# Nanobody swaps against a Pseudomonas aeruginosa helix-turn-helix protein

The target, a helix-turn-helix domain-containing protein from Pseudomonas aeruginosa: GADPGRPAVARLQALLAERLAEPPDLDEMAEQVGLSKYHLLRAFKKATGLSPRQWSMQLRTRRALGLLRRGLAVGEVAHALGFADQSHLTRYFTSAYGISPGRYQRAVRG

The starting nanobody, numbered sequentially rather than by an antibody scheme: QVQLVESGGGLVQAGDSLRLACAASGITLSNYAVGWFRQAPGKEREYIARINRGGSSTYYADSVKGRYTISRDNAKNTAYLQMNSLKPEDTANYYCAALRFDGGDDGEEDYDYWGQGTQVTVSS

All structures and binding changes here are computed predictions, not experimental observations.

## CDR3 near target H88, L26 and M29

Round 1. If the binder is given Y113->F in CDR3, it is predicted to bind the target better. The tyrosine rests against target A84, while the phenylalanine packs against both A84 and H88. Dropping the hydroxyl may let the ring settle more comfortably there, though a new salt bridge from binder D105 to target K45 could also contribute. This variant becomes the current lead.

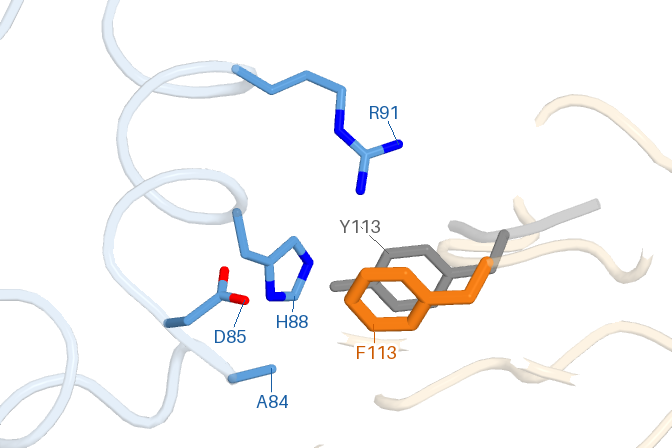
Y113->F beside target A84, D85, H88 and R91, with the old side chain gray, the new one orange and target residues blue. In every panel, a dashed line is a polar contact in that particular model; the discussion ignores those that don't recur across predictions.

Round 2. Once D102->H is introduced, the binder is predicted to bind more weakly than the current lead. D102 makes a backbone-to-backbone hydrogen bond with target L26. The histidine loses it and only grazes target P24, D25, L26 and M29. A side chain can influence a backbone bond through the loop's shape, which may be what happens here. New hydrogen bonds elsewhere do not appear to compensate.

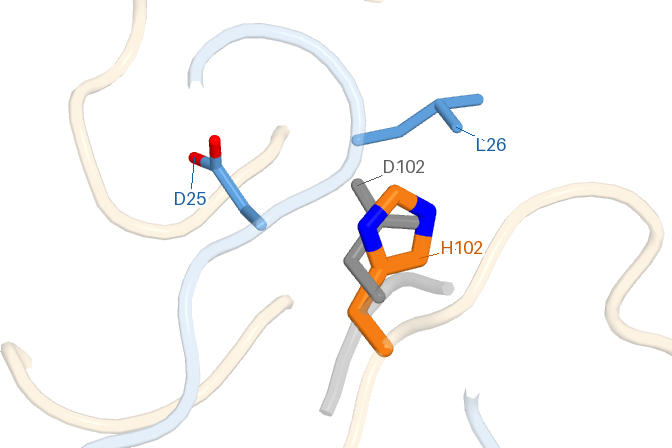
D102->H with target D25 and L26.

Round 3. With G103->F, predicted affinity is higher than the current lead's. The glycine offers just a backbone hydrogen bond to target R53. The phenylalanine instead fills a largely hydrophobic pocket formed by target L16, P23, M29, P52, R53 and S56.

Binder F101 previously sat in that pocket. It now gives up target L16, M29 and P52 and lies against P23, M57, R60 and F83, so the likely benefit is that neighboring rings cover more nonpolar surface. In CDR2, the binder's own R53 also gains a salt bridge to target D25, and binder S57 hydrogen-bonds to target K37. F103 joins F113 in the current lead.

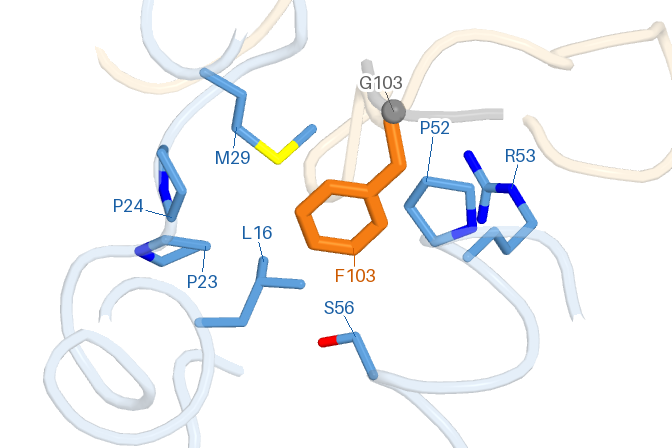
G103->F among target L16, P23, M29, P52, R53 and S56.

## CDR3 positions 99 to 103

Round 4. The binder is altered by R100->L, and its modeled grip on the target loosens. R100 hydrogen-bonds to the backbone of target A21 and G82 while packing against P23 and H88. Leucine finds packing on target M57, F83 and H88, plus a backbone hydrogen bond to target R53, but its side chain cannot replace arginine's polar links. Losing them probably matters, as may the CDR2 contacts with target D25, D27 and E28 that also disappear.

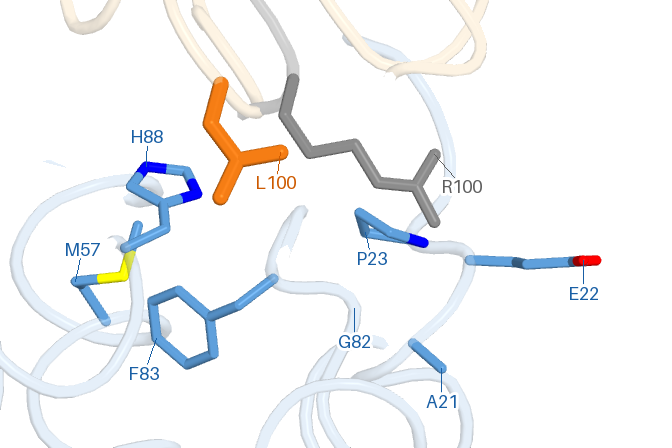
R100->L with target A21, P23, M57, G82, F83 and H88.

Round 5. Modeling suggests that, upon F103->S, the binder loses a great deal of affinity. Where the ring fills the pocket around target L16, M29 and P52, serine merely brushes target L26, L41 and R53. Binder F101 moves back onto target L16 and M29, and binder R53 loses its salt bridges to target D25 and E28. A small polar side chain apparently cannot sustain the arrangement that F103 supports.

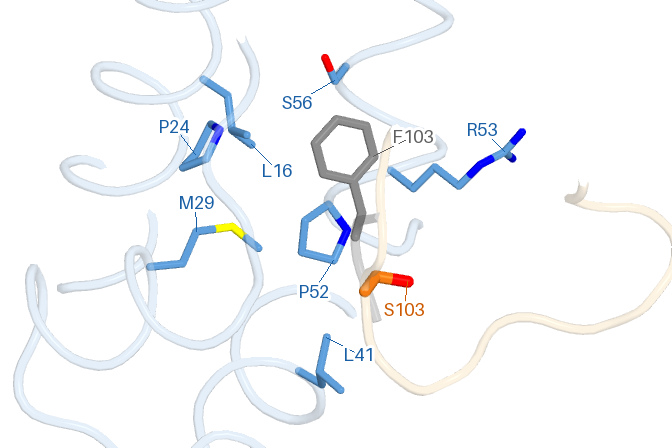
F103->S with target L16, M29, L41, P52, R53 and S56.

Round 6. Relative to the current lead, R100->D is predicted to bind worse. The aspartate forms a salt bridge with target R60, but gives up arginine's hydrogen bonds to target A21 and G82 and its packing on P23 and H88. The same CDR2 contacts lapse as with leucine. A well-matched charge seems to be a poor trade for a long side chain that ties separate target loops together.

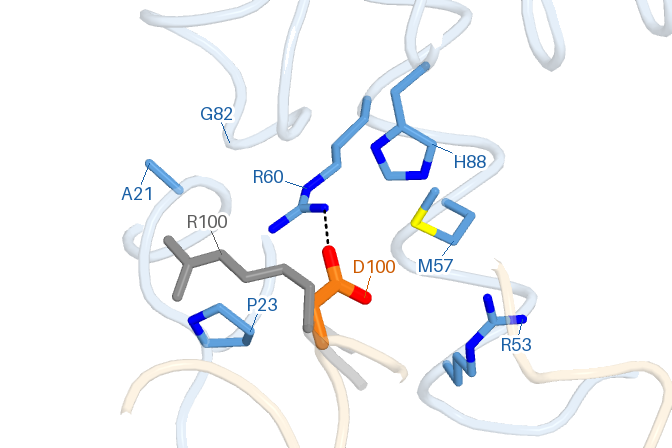
R100->D with target A21, P23, R60, G82 and H88.

Round 7. If the binder is given L99->R, it is expected to bind much worse. L99 has only marginal contact with target R53, and the arginine makes no lasting contact with the target at all. CDR2 again loses its links to target D25, D27 and E28. The direct contacts do not explain so large a drop. A long positive side chain near target R53 may be repelled, or it may disturb the shape of CDR3.

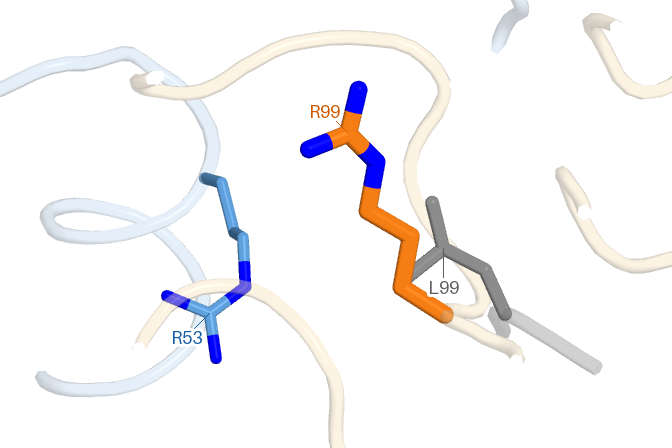
L99->R near target R53.

Round 8. Once D102->N is introduced, the binder is expected to be a weaker one. Removing the charge looks attractive because D102 lies close to the like-charged target D25. Yet asparagine loses both the packing on D25 and the backbone hydrogen bond to target L26, leaving only glancing contact with P24 and D25. Histidine loses that bond too, which suggests that aspartate holds the loop in a useful shape despite the nearby negative charge.

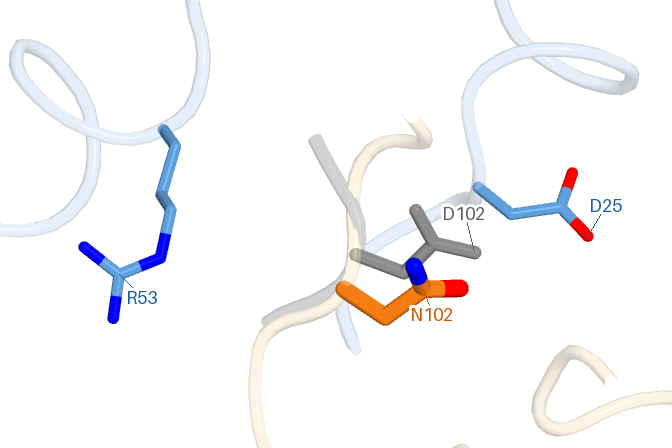
D102->N with target D25 and R53.

Round 9. For F103->D, computed affinity is lower than the current lead's. Aspartate hydrogen-bonds to target S51 and the backbone of target R53, and keeps some packing on P52 and R53. It leaves the hydrophobic L16 and M29 to binder F101, which retreats from target M57. The polar contacts may explain why aspartate costs less than serine, but neither replaces the ring.

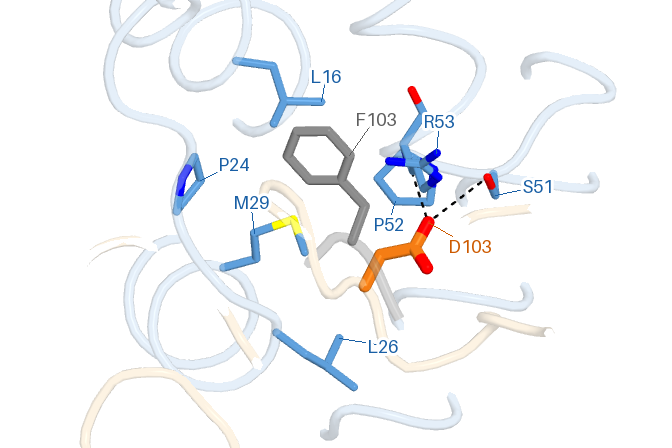
F103->D with target L16, M29, S51, P52 and R53.

## The surface around target P23, M57 and H88

Round 10. The binder is altered by F101->E, and its predicted grip loosens sharply. F101 packs against target P23, M57, R60 and F83, and its backbone hydrogen-bonds to target R53. With glutamate, no reliable bound arrangement emerges, so there are no new contacts to interpret. Putting a charge on this largely nonpolar surface is plausibly costly, even with target arginines close by.

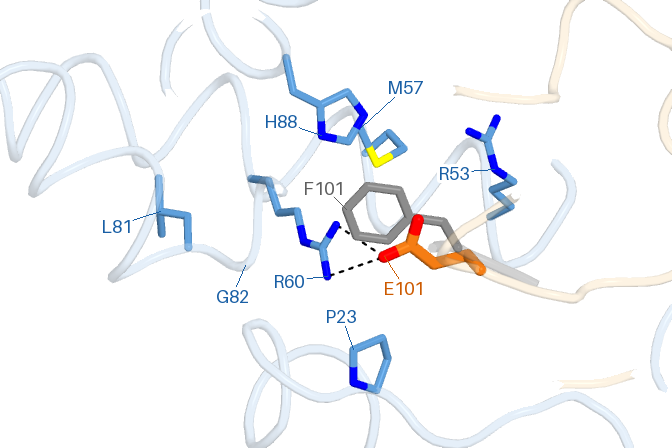
F101->E with target P23, R53, M57 and R60.

Round 11. Modeling suggests that F101->L costs the binder affinity. Leucine still packs on target P23, M57 and R60 and also lies against target R53, but it loses the F83 contact and the backbone hydrogen bond. Elsewhere, binder S57 lets go of target K37. Staying hydrophobic seems to limit the damage, while the broader phenyl ring probably fits this surface better.

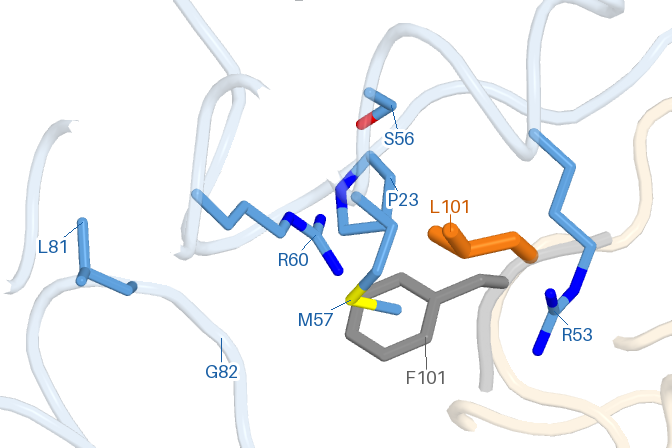
F101->L with target P23, R53, M57 and R60.

Round 12. Compared with the current lead, R100->V is expected to bind worse. Valine keeps only the packing on target H88, losing P23 and the hydrogen bonds to the backbone of A21 and G82. Binder R53 also comes away from target D25. Leucine, aspartate and valine all forfeit those hydrogen bonds, so arginine's reach and its donor groups look like the useful features here.

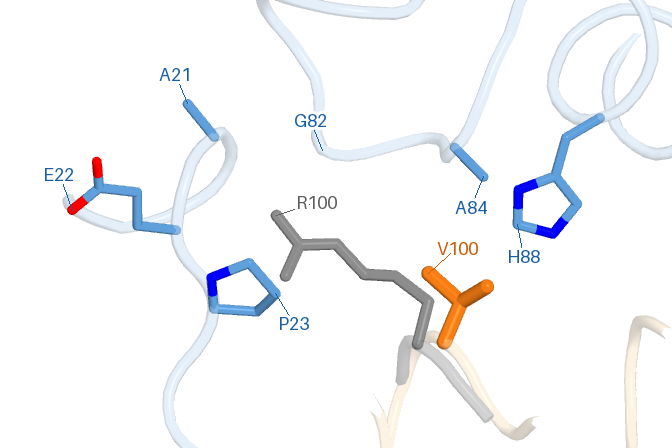
R100->V with target A21, P23, G82 and H88.

## CDR1 and CDR2

Round 13. If the binder is given I27->W in CDR1, it is predicted to bind about as well as the current lead. The isoleucine just skims target A84, and the tryptophan finds no stable contact. Extra hydrophobic bulk seems to offer nothing when it has no target surface to lie against. The lead keeps I27.

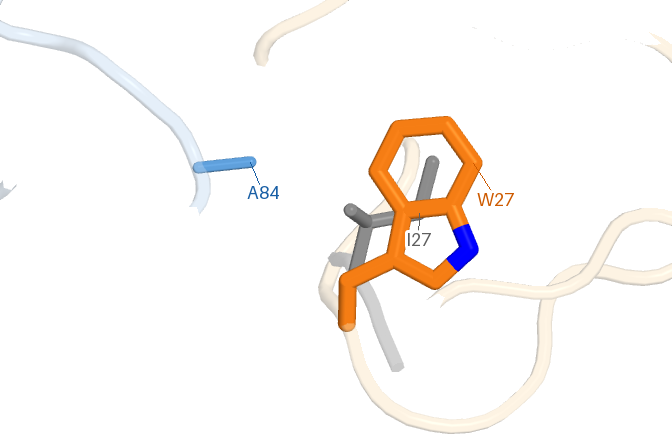
I27->W near target A84.

Round 14. Once N52->H is introduced in CDR2, the binder is predicted to hold the target more weakly. N52 hydrogen-bonds to target D27, whereas histidine turns to D25, hydrogen-bonding to it and packing against it. Binder R53 loses its salt bridges to target D25 and E28, and binder S57 loses its bond to target K37. The larger ring may compete with its neighbor for D25 and unsettle the loop.

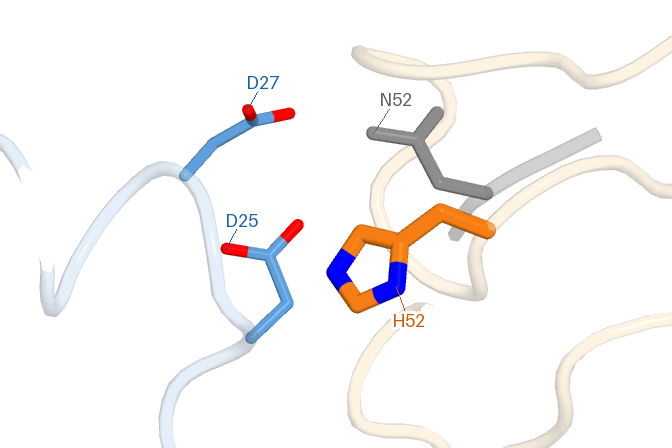
N52->H with target D25 and D27.

Round 15. For Y32->F in CDR1, predicted affinity is similar to the current lead's. Either ring makes only faint contact with target A84, so the hydroxyl appears to matter little. The same chemical change helps the prediction at binder position 113, where the ring actually packs against the target. Y32 stays.

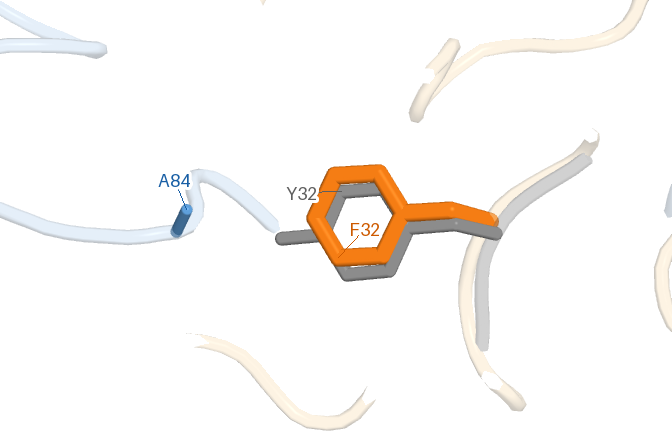
Y32->F near target A84.

## CDR3 around target R53

Round 16. The binder is altered by D110->Y, and its modeled grip tightens. D110 both packs against target R53 and forms a salt bridge with it, while tyrosine keeps only the packing. An aromatic face can pair well with arginine's flat, charged end, and an exposed salt bridge is often worth little because water competes for both partners. That may explain the gain, along with new packing of binder D112 on target Y92. Y110 is carried into the current lead.

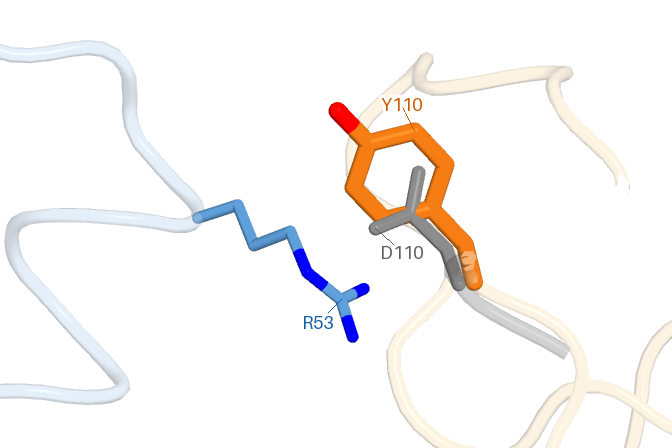
D110->Y beside target R53.

Round 17. Modeling suggests that, upon F101->N, the binder loses affinity heavily. In the current lead, F101 packs on target P23, M57, R60, F83 and now Y92. Asparagine keeps P23 and the backbone bond to target R53, and adds a hydrogen bond to R60, but abandons the rest of the packing. Binder R100 also lifts off target P23 and H88. As with glutamate, a polar group seems unable to stand in for the ring.

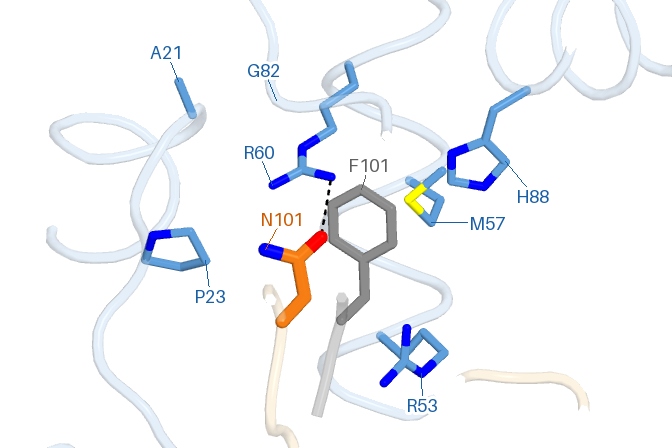
F101->N with target P23, R53, M57 and R60.

Round 18. Relative to the current lead, F101->Y is predicted to bind worse. Tyrosine packs on the same target residues and keeps the backbone hydrogen bond to target R53, so the contacts do not explain the drop. One possibility is that the added hydroxyl is crowded or partly buried without a partner.

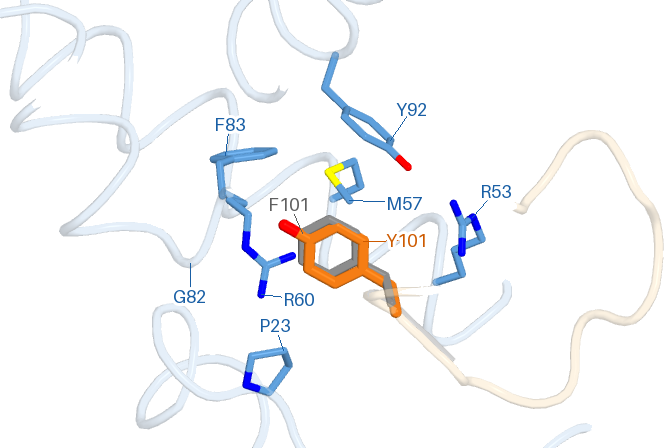
F101->Y with target P23, M57, R60, F83 and Y92.

Round 19. If the binder is given L99->I, it is expected to bind no differently. Both side chains only brush target R53, and binder F103 loses its contact with target S56 at no apparent cost. Set beside the arginine result, this suggests that position 99 accepts a similar aliphatic residue but not a long charged one. L99 is retained.

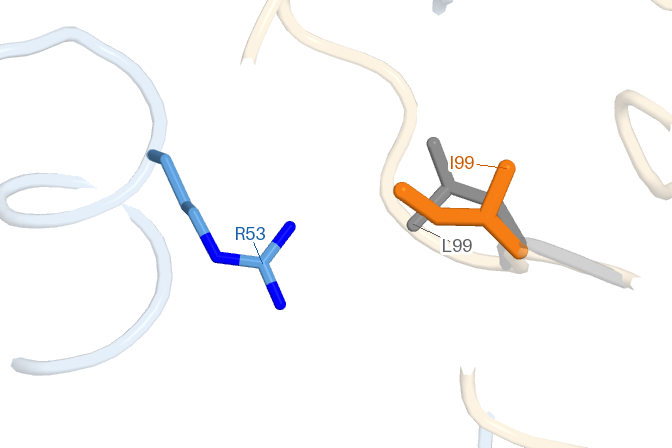
L99->I near target R53.

## The whole complex

The best design overall is the one from round 16, combining Y113->F, G103->F and D110->Y. It is predicted to bind far better than the starting nanobody, and its interface is modeled with confidence.

Its sequence: QVQLVESGGGLVQAGDSLRLACAASGITLSNYAVGWFRQAPGKEREYIARINRGGSSTYYADSVKGRYTISRDNAKNTAYLQMNSLKPEDTANYYCAALRFDFGDDGEEYYDFWGQGTQVTVSS

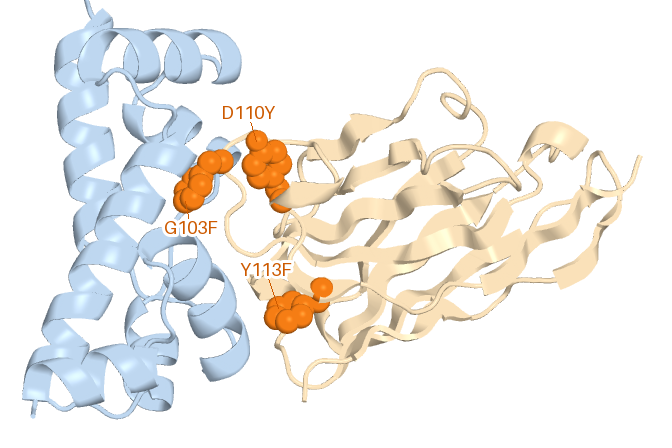
The final complex, with the target pale blue, the binder pale orange and the side chains that differ from the start as orange spheres.

## What this target wants

The predictions favor an interface carried by CDR3, with phenylalanines at binder positions 101 and 103. F103 fills the pocket of target L16, M29, P52, R53 and S56, while F101 covers target P23, M57, R60, F83 and Y92. Position 101 is demanding, since even leucine and tyrosine fall short. Aromatic side chains are also favored at 110, against target R53, and at 113, against target A84 and H88.

Around these rings, the predictions favor keeping binder R100 for the backbone of target A21 and G82, binder D102 for the backbone pairing with target L26, and binder N52 for target D27. Binder R53, S57, D105 and D112 also contact the target in the final model, but no swap tests them.

The changes to avoid, on these predictions, are polar or charged side chains at binder 101 and 103, shorter replacements for R100, and arginine at 99, where leucine or isoleucine serves. The CDR1 swaps at 27 and 32 make little difference. A new salt bridge or hydrogen bond is no guarantee of better predicted binding when it displaces good packing or a backbone contact.